Our target was a GNAT family acetyltransferase from Cetobacterium.

Target sequence: MKIIHDEKNSKFYITNGVNIEIAELTYSINSAEKTLKLSSTWVEEEYRNQNLATTLTEKFIEFAKLNNLKIIPICSFGKAYFKRHNNKYQDIIFSK

Starting minibinder sequence: SMERRAERIVRRAIALLKRILRSGNRKKKTRHRFFRIARRAAKLASKFPGLQPLIDEISAISIAFIESHKNAADDDDGDDNAND

Predicted complex (target, then binder):
Amino acid sequence: MKIIHDEKNSKFYITNGVNIEIAELTYSINSAEKTLKLSSTWVEEEYRNQNLATTLTEKFIEFAKLNNLKIIPICSFGKAYFKRHNNKYQDIIFSK
Amino acid sequence: SMERRAERIVRRAIALLKRILRSGNRKKKTRHRFFRIARRAAKLASKFPGLQPLIDEISAISIAFIESHKNAADDDDGDDNAND
């Protein structure tokens, strides 16, 4: 499996051994607010028990840290992820 | 035979993937549909060694689809809420 960051399309995605996309995380940047909206996560049904959404979210968090951006969880997976890991990430979650 | 039936199903899927590729549509729902079709067709073909060339074709179409999305000038990625 390969993890790719497509900056032009504001997404991270994973392909399988035959180059078929099986998981995707999309985001949007607000440069004025210095925020990253975690807009959607998608994992193909057959692959859902392999922690692919978590893997993509970890890459997204690294990206936010490297660029000094705060995260706004929008999608249901993202909201649940940051609720479960609030103690670890509370400094990177956006709060006005 | 089961292989011949599988071949027909996979070739129909390939035709649909090519149509989507040519359409230029790269919105999120269409991309997810594309890869679901590709994955299911490749899985079916993988049950029959004689259908390996169709798997290779699906892979090539998938690469082309990904590359066309990367090269799109303004395919609305990241603007799902452009009018909020």
């Amino acid at each position: 499996m390969k993890i790719i960051h497509d900056e032009k399309n504001s997404k991270f995605y994973i392909t399988n051994g035959v180059n078929i996309e099986i998981a995707e995380l999309t985001y949007s940047i607000n440069s004025a607010e210095k925020t990253l909206k975690l807009s959607s996560t998608w994992v193909e049904e057959e692959y859902r028990n392999q922690n692919l959404a978590t893997t993509l979210t970890e890459k997204f968090i690294e990206f936010a840290k490297l660029n000094n951006l705060k995260i706004i969880p929008i999608c249901s997976f993202g909201k649940a992820y940051f609720k479960r890991h609030n103690n670890k990430y509370q400094d990177i979650i956006f709060s006005k | 035979s089961m292989e011949r039936r599988a071949e027909r199903i996979v070739r129909r899927a390939i035709a649909l993937l090519k149509r989507i590729l040519r359409s230029g549509n790269r919105k999120k729902k269409t991309r997810h549909r594309f890869f679901r079709i590709a994955r299911r067709a490749a899985k079916l073909a993988s049950k029959f060694p004689g259908l390996q060339p169709l798997i290779d074709e699906i892979s090539a179409i998938s690469i082309a689809f990904i590359e066309s999305h990367k090269n799109a000038a303004d395919d609305d990625d990241g603007d799902d809420n452009a009018n909020d």

Every structure and outcome here was computed rather than measured, so take them as plausible but untested predictions.

## Step 1: H69A/A73P/D77G

Predicted binding after H69A/A73P/D77G was sharply reduced. All three positions lay in the binder's C-terminal tail. H69 had hydrogen-bonded to target N9 and K11, while A73 only grazed target K8 and D77 had no lasting partner. Alanine cannot make histidine's side-chain bonds, and proline and glycine alter backbone flexibility, but the variant could not be placed reliably, and no single mutation could be blamed. The starting design remained the incumbent, our best so far.

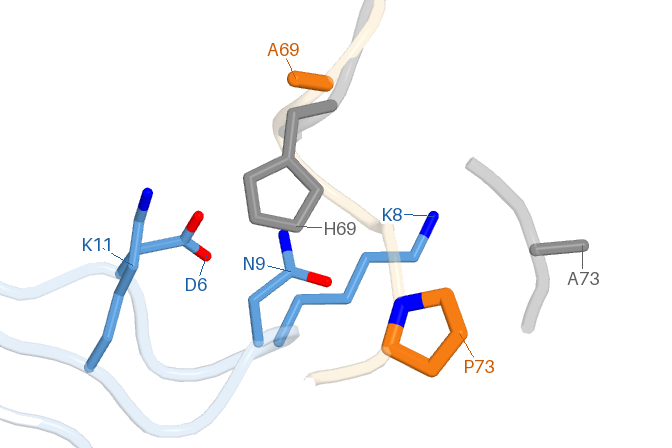
H69A and A73P are overlaid on the earlier pose near target D6, K8, N9 and K11, with old side chains gray, new ones orange and target residues blue. These views use one predicted model apiece and draw its polar contacts as dashes; the discussion ignores those that don't recur across predictions.

## Step 2: K28N/R31W/S59Q

Introducing K28N/R31W/S59Q greatly lowered the binder's predicted affinity. In its second helix, K28 had hydrogen-bonded to target S40, and R31 had formed a salt bridge with target E24, despite sitting near the target's positive K11. In the third helix, S59 had hydrogen-bonded to target V18 and N19. Disturbing these polar pairings together may explain why no dependable pose emerged. The incumbent stayed.

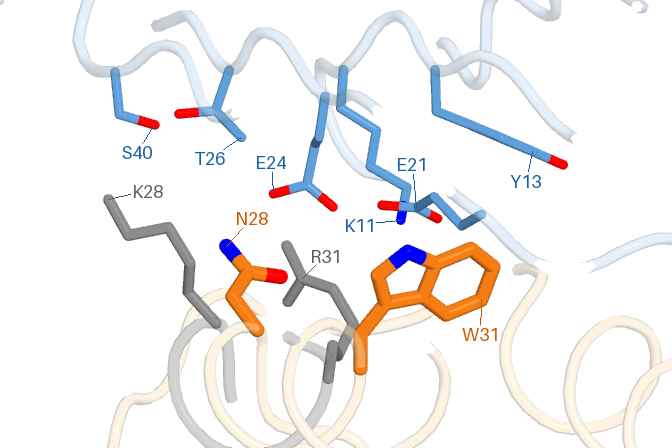
R31W and K28N are laid onto the earlier pose, with target K11, E24 and S40 among the residues drawn.

## Step 3: S62Q

Engineered into the incumbent, S62Q loosened modelled binding severely and was dropped. This small serine on the binder's third helix had lightly brushed target N19 and I20. The variant gave no trustworthy arrangement to inspect, but a longer glutamine probably lacked room beside that target loop.

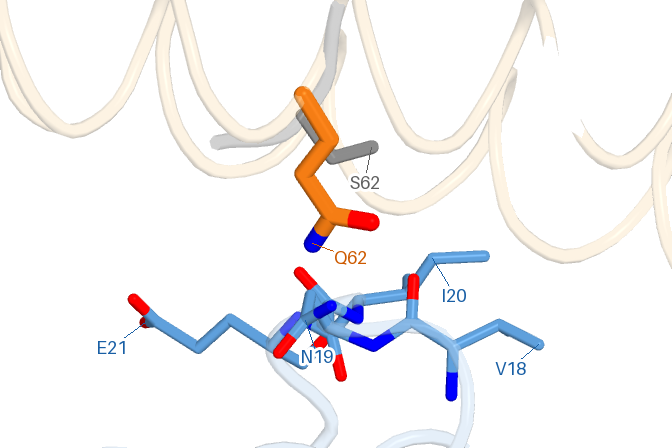
S62Q is superimposed on the earlier pose beside target V18, N19, I20 and E21.

## Step 4: R39V/H69A/A73P

Binding after R39V/H69A/A73P was predicted to improve greatly, and this variant became the incumbent. R39, in the binder's second helix, had formed salt bridges with target E44 and E46. Valine gave those up and nestled against target I20, E44, E46 and Y47. The pose shifted: binder R40 gained a salt bridge with target E45, and binder I55 and I58 settled against target V18 and I20, respectively, while binder K43 stopped resting against target E46.

In the tail, A69 only skimmed target N9, and P73 held no steady contact. Both mutations had been part of the loss in step 1, so I would suspect that compact, hydrophobic valine let the helices seat better. It was never tested alone, however, and all three were carried forward.

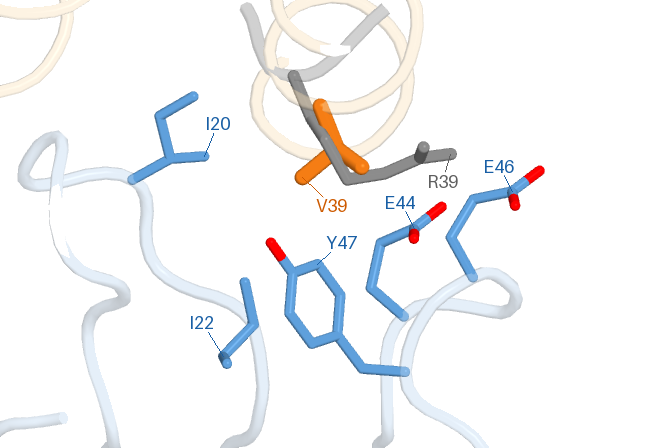
R39V is shown with target I20, I22, E44, E46 and Y47.

## Step 5: I66R

Introducing I66R kept predicted affinity about level. On the binder's third helix, isoleucine had leaned against target Y13. Arginine retained that contact and added hydrogen bonds to Y13 and the target's N19 backbone. Meanwhile, binder F35 and S59 lost their packing against target I20 and V18, respectively. Gains and losses may have cancelled, and the incumbent stood.

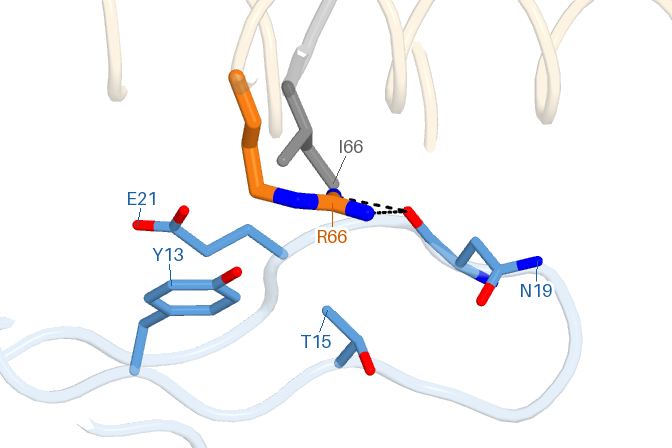
I66R appears beside target Y13, T15, N19 and E21.

## Step 6: R40N

Built into the incumbent, R40N weakened computed binding drastically and was discarded. This arginine on the binder's second helix had supplied the salt bridge to target E45. Asparagine is shorter and neutral, so losing that charge pair was a likely reason the variant found no convincing pose.

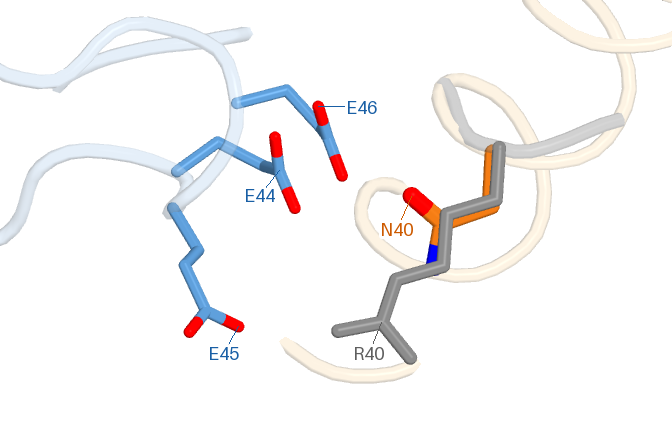
R40N is overlaid on the earlier pose near target E44, E45 and E46.

## Step 7: F35Y/A38Y/D84Y

Expected binding after F35Y/A38Y/D84Y fell steeply, leaving the incumbent in place. In the binder's second helix, F35 had lain against target I20, E21 and W42, and A38 against I20. D84, at the tail's tip, had no stable contact. Tyrosine in place of a small interface alanine suggested crowding, although without a reliable structure or separate tests, this step could not establish that.

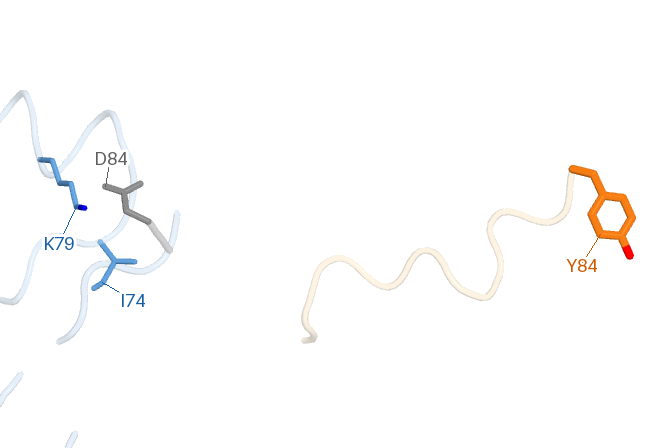
D84Y is laid onto the earlier pose with target I74 and K79.

## Step 8: K70H

Introducing K70H raised predicted affinity, giving us a new incumbent. In the binder's tail, lysine had made glancing contact with target D6, K8, N9 and Y13, whereas histidine brushed only N9. Next door, binder N71 gained a backbone hydrogen bond to target N9, while binder S59 lost its packing against target V18. Less positive charge near target K8 may have helped the tail settle, but histidine's own contacts explained little.

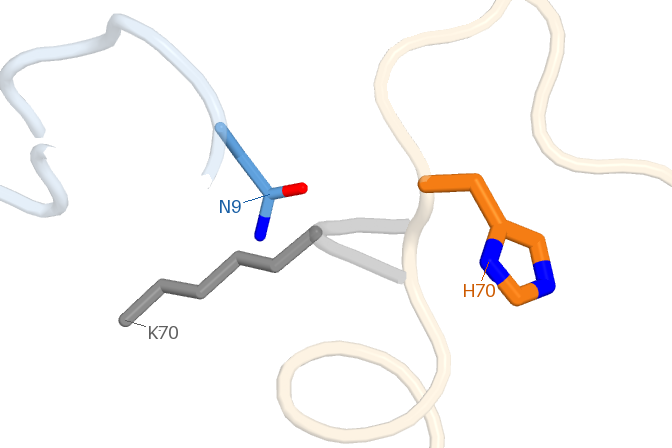
K70H is shown near target N9, with the old binder laid onto the new pose.

## Step 9: R36I/A69T/A82K

Engineered into the incumbent, R36I/A69T/A82K greatly loosened predicted binding and was set aside. R36, on the binder's second helix, had only grazed target E44, as had tail residue A69 with target N9. Farther along the tail, A82 had fitted against target T41 and F77. A long, charged lysine might not suit that spot, or removing arginine might have cost attraction to the target's acidic loop. No credible pose was available to decide.

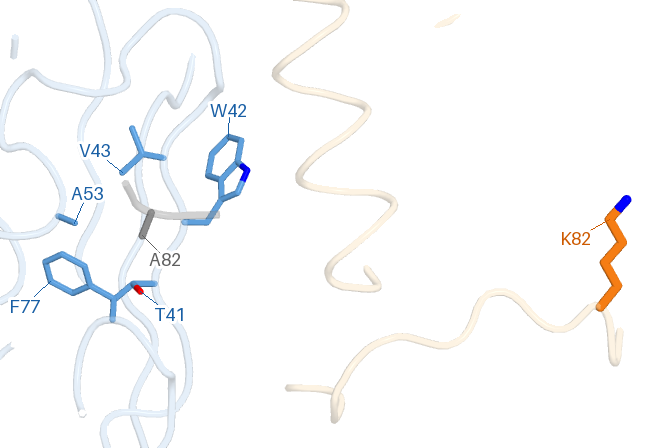
A82K is superimposed on the earlier pose among target T41, W42, V43, A53 and F77.

## Step 10: F35G

Modelled binding after F35G was essentially unchanged, and the incumbent stayed. Removing the ring from the binder's second helix traded packing against target I20, E21 and W42 for faint contact with I20, E21 and E44. Binder I66 picked up target E21, perhaps compensating. Evidently, a residue could look well engaged and still be dispensable.

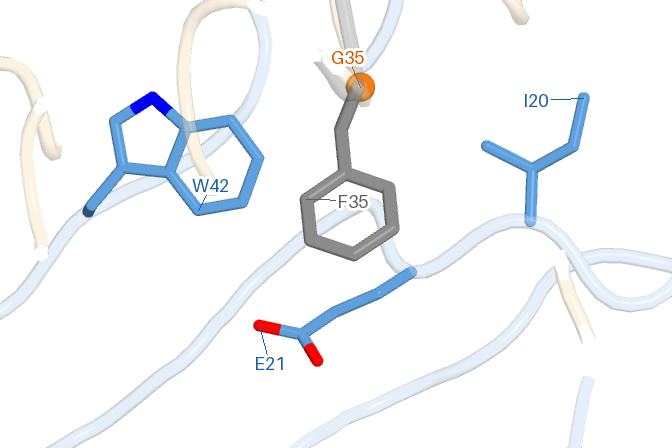
F35G is shown with target I20, E21 and W42.

## Step 11: A69T

Introducing A69T alone maintained predicted affinity without displacing the incumbent. Where alanine had skimmed target N9, threonine hydrogen-bonded to it through its backbone. Elsewhere in the tail, D80 and N81 gained hydrogen bonds to target F77 and R48, respectively, with no evident benefit. This tolerance pointed toward R36I, A82K or the combination as the trouble in step 9.

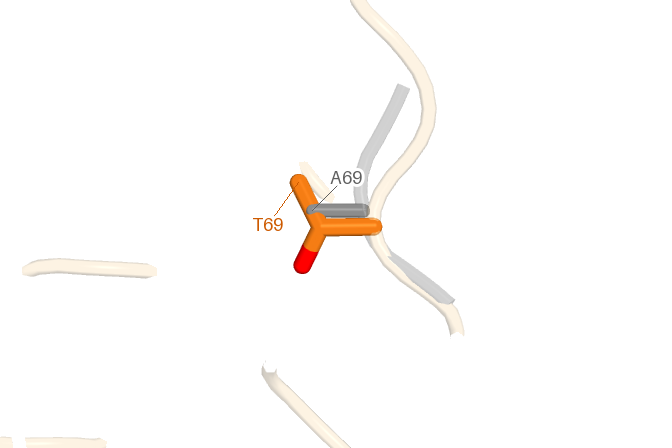
A69T is shown with no target residue near enough to be drawn.

## Step 12: D84L

Placed in the incumbent, D84L preserved computed binding but was not adopted. The binder's terminal aspartate now lay against target N51, A53 and F77, hydrogen-bonding to the backbone of L52, A53 and T54 and to the T54 side chain. Aspartate often suits the start of a helix like this. Leucine instead rested against target T41, W42, V43 and F77, so the tip apparently had more than one acceptable seat.

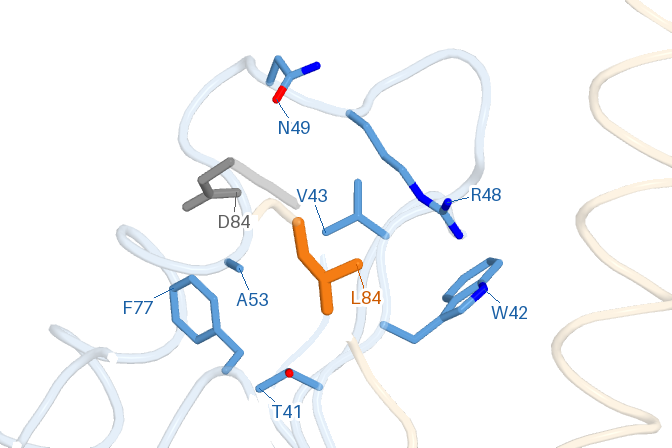
D84L appears among target residues including T41, W42, V43, A53 and F77.

## Step 13: F35N/N71L/N81D

Predicted binding after F35N/N71L/N81D was about the same, so the incumbent held. On the binder's second helix, N35 kept target E21 and W42 but lost I20. In the tail, L71 gave up a hydrogen bond to the target's K8 backbone, retained its own backbone bond to N9 and added contact with K11. Binder D81 kept the backbone pairing with target V43 and gained a salt bridge to R48. Backbone bonds can survive side-chain swaps, which may explain the tolerance.

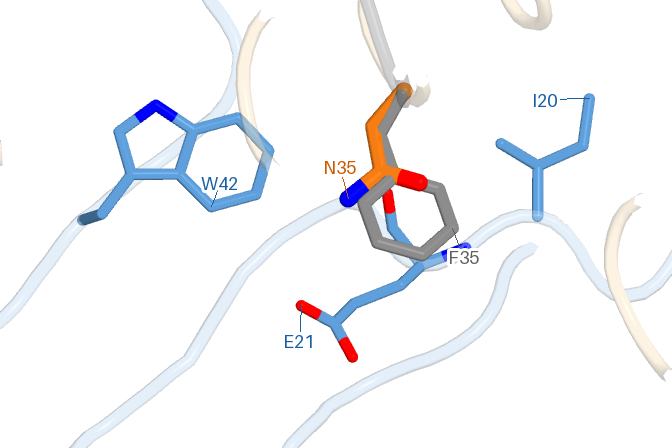
F35N is shown beside target I20, E21 and W42.

## Step 14: D79A

Introducing D79A left expected affinity roughly where it was. This tail aspartate had no consistent partner, and alanine only brushed target S40. Its binder neighbour D80 gained hydrogen bonds to target T41 and the F77 backbone, but the extra contacts brought no clear advantage, and the mutation was not kept.

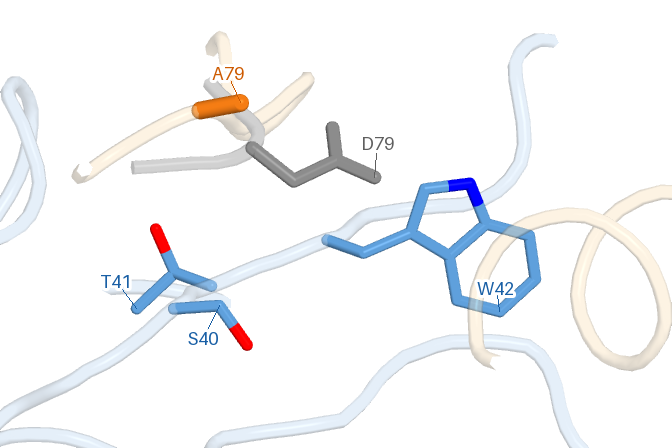
D79A appears near target S40, T41 and W42.

## Step 15: A38W

Engineered into the incumbent, A38W loosened modelled binding dramatically and was rejected. Alanine's methyl group, on the binder's second helix, had sat directly against target I20. With tryptophan, no reliable pose was found, probably because the ring could not fit. That strengthened the suspicion against A38Y in step 7.

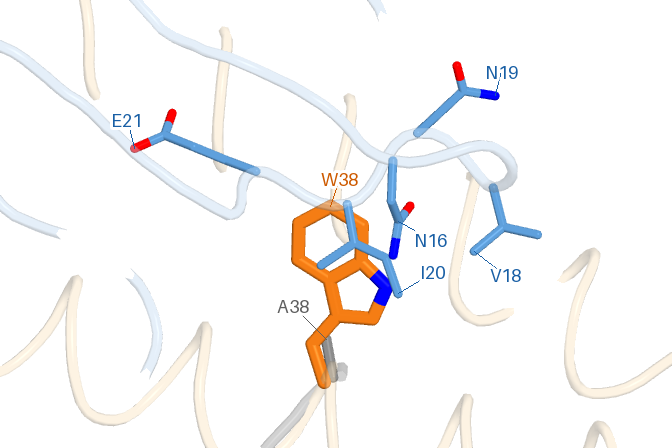
A38W is overlaid on the earlier pose beside target N16, V18, N19, I20 and E21.

## Step 16: R40L

Computed binding after R40L was heavily reduced, and the incumbent remained. Leucine suits a helix but cannot replace the binder arginine's salt bridge to target E45, and the variant could not be positioned with confidence. Both a polar and a hydrophobic replacement had now fared badly, suggesting that arginine's charge and reach mattered.

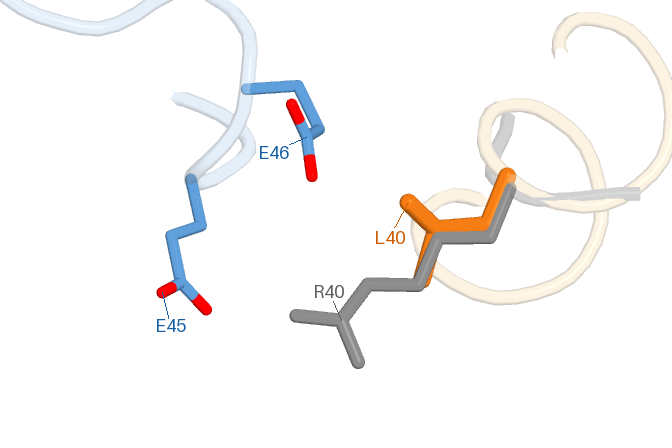
R40L is laid onto the earlier pose near target E45 and E46.

## Step 17: D84A

Introducing D84A kept predicted affinity much the same, and the incumbent was retained. The binder's tip lost its hydrogen bonds to target L52, A53 and T54, leaving only light contact with N51, T54 and F77. Together with D84L, this implied that the aspartate's network contributed little overall.

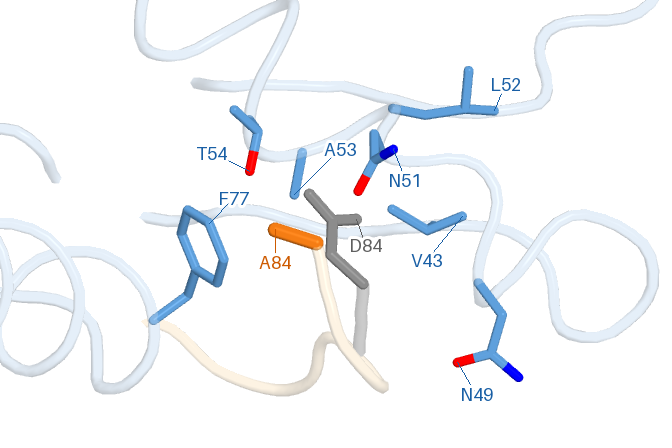
D84A is shown among target residues including N51, L52, A53, T54 and F77.

## What this target wanted

The best design overall came from step 8. It carried R39V/H69A/K70H/A73P and was predicted to bind far better than the start.

Final sequence: SMERRAERIVRRAIALLKRILRSGNRKKKTRHRFFRIAVRAAKLASKFPGLQPLIDEISAISIAFIESAHNAPDDDDGDDNAND

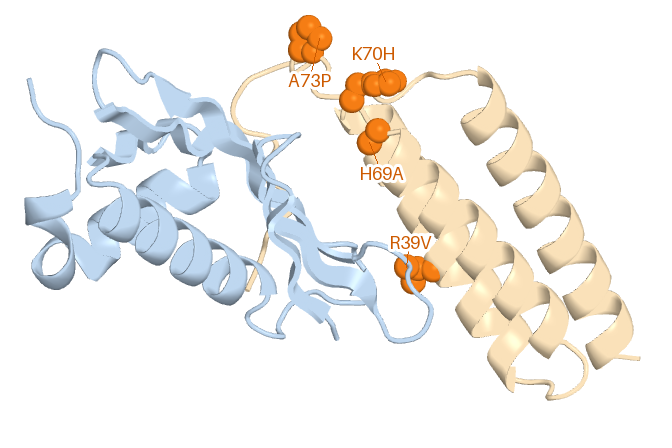
The whole final complex is shown with the target pale blue, the binder pale orange and side chains that differ from the start as orange spheres.

So what should you take away? The predictions favored the binder's second and third helices seated closely against two target loops, one bearing V18 and I20, the other the acidic E44 to E46. Binder V39, I55 and I58 supplied hydrophobic contact there, although valine's benefit was inferred from a combined change. Arginine at binder position 40, facing target E45, was the clearest charged requirement. The polar residues at binder positions 28, 31 and 59 also seemed worth keeping, though they were changed only as a group.

There was more freedom at binder positions 35 and 66 and at tail positions 69, 71, 79, 81 and 84, where the tolerated mutations changed contacts without a clear gain. Histidine was preferred to lysine at 70. Above all, the predictions favored a small alanine at binder position 38 and a small serine at 62 beside target I20, and they argued against adding bulk at either site or removing the positive charge at 40.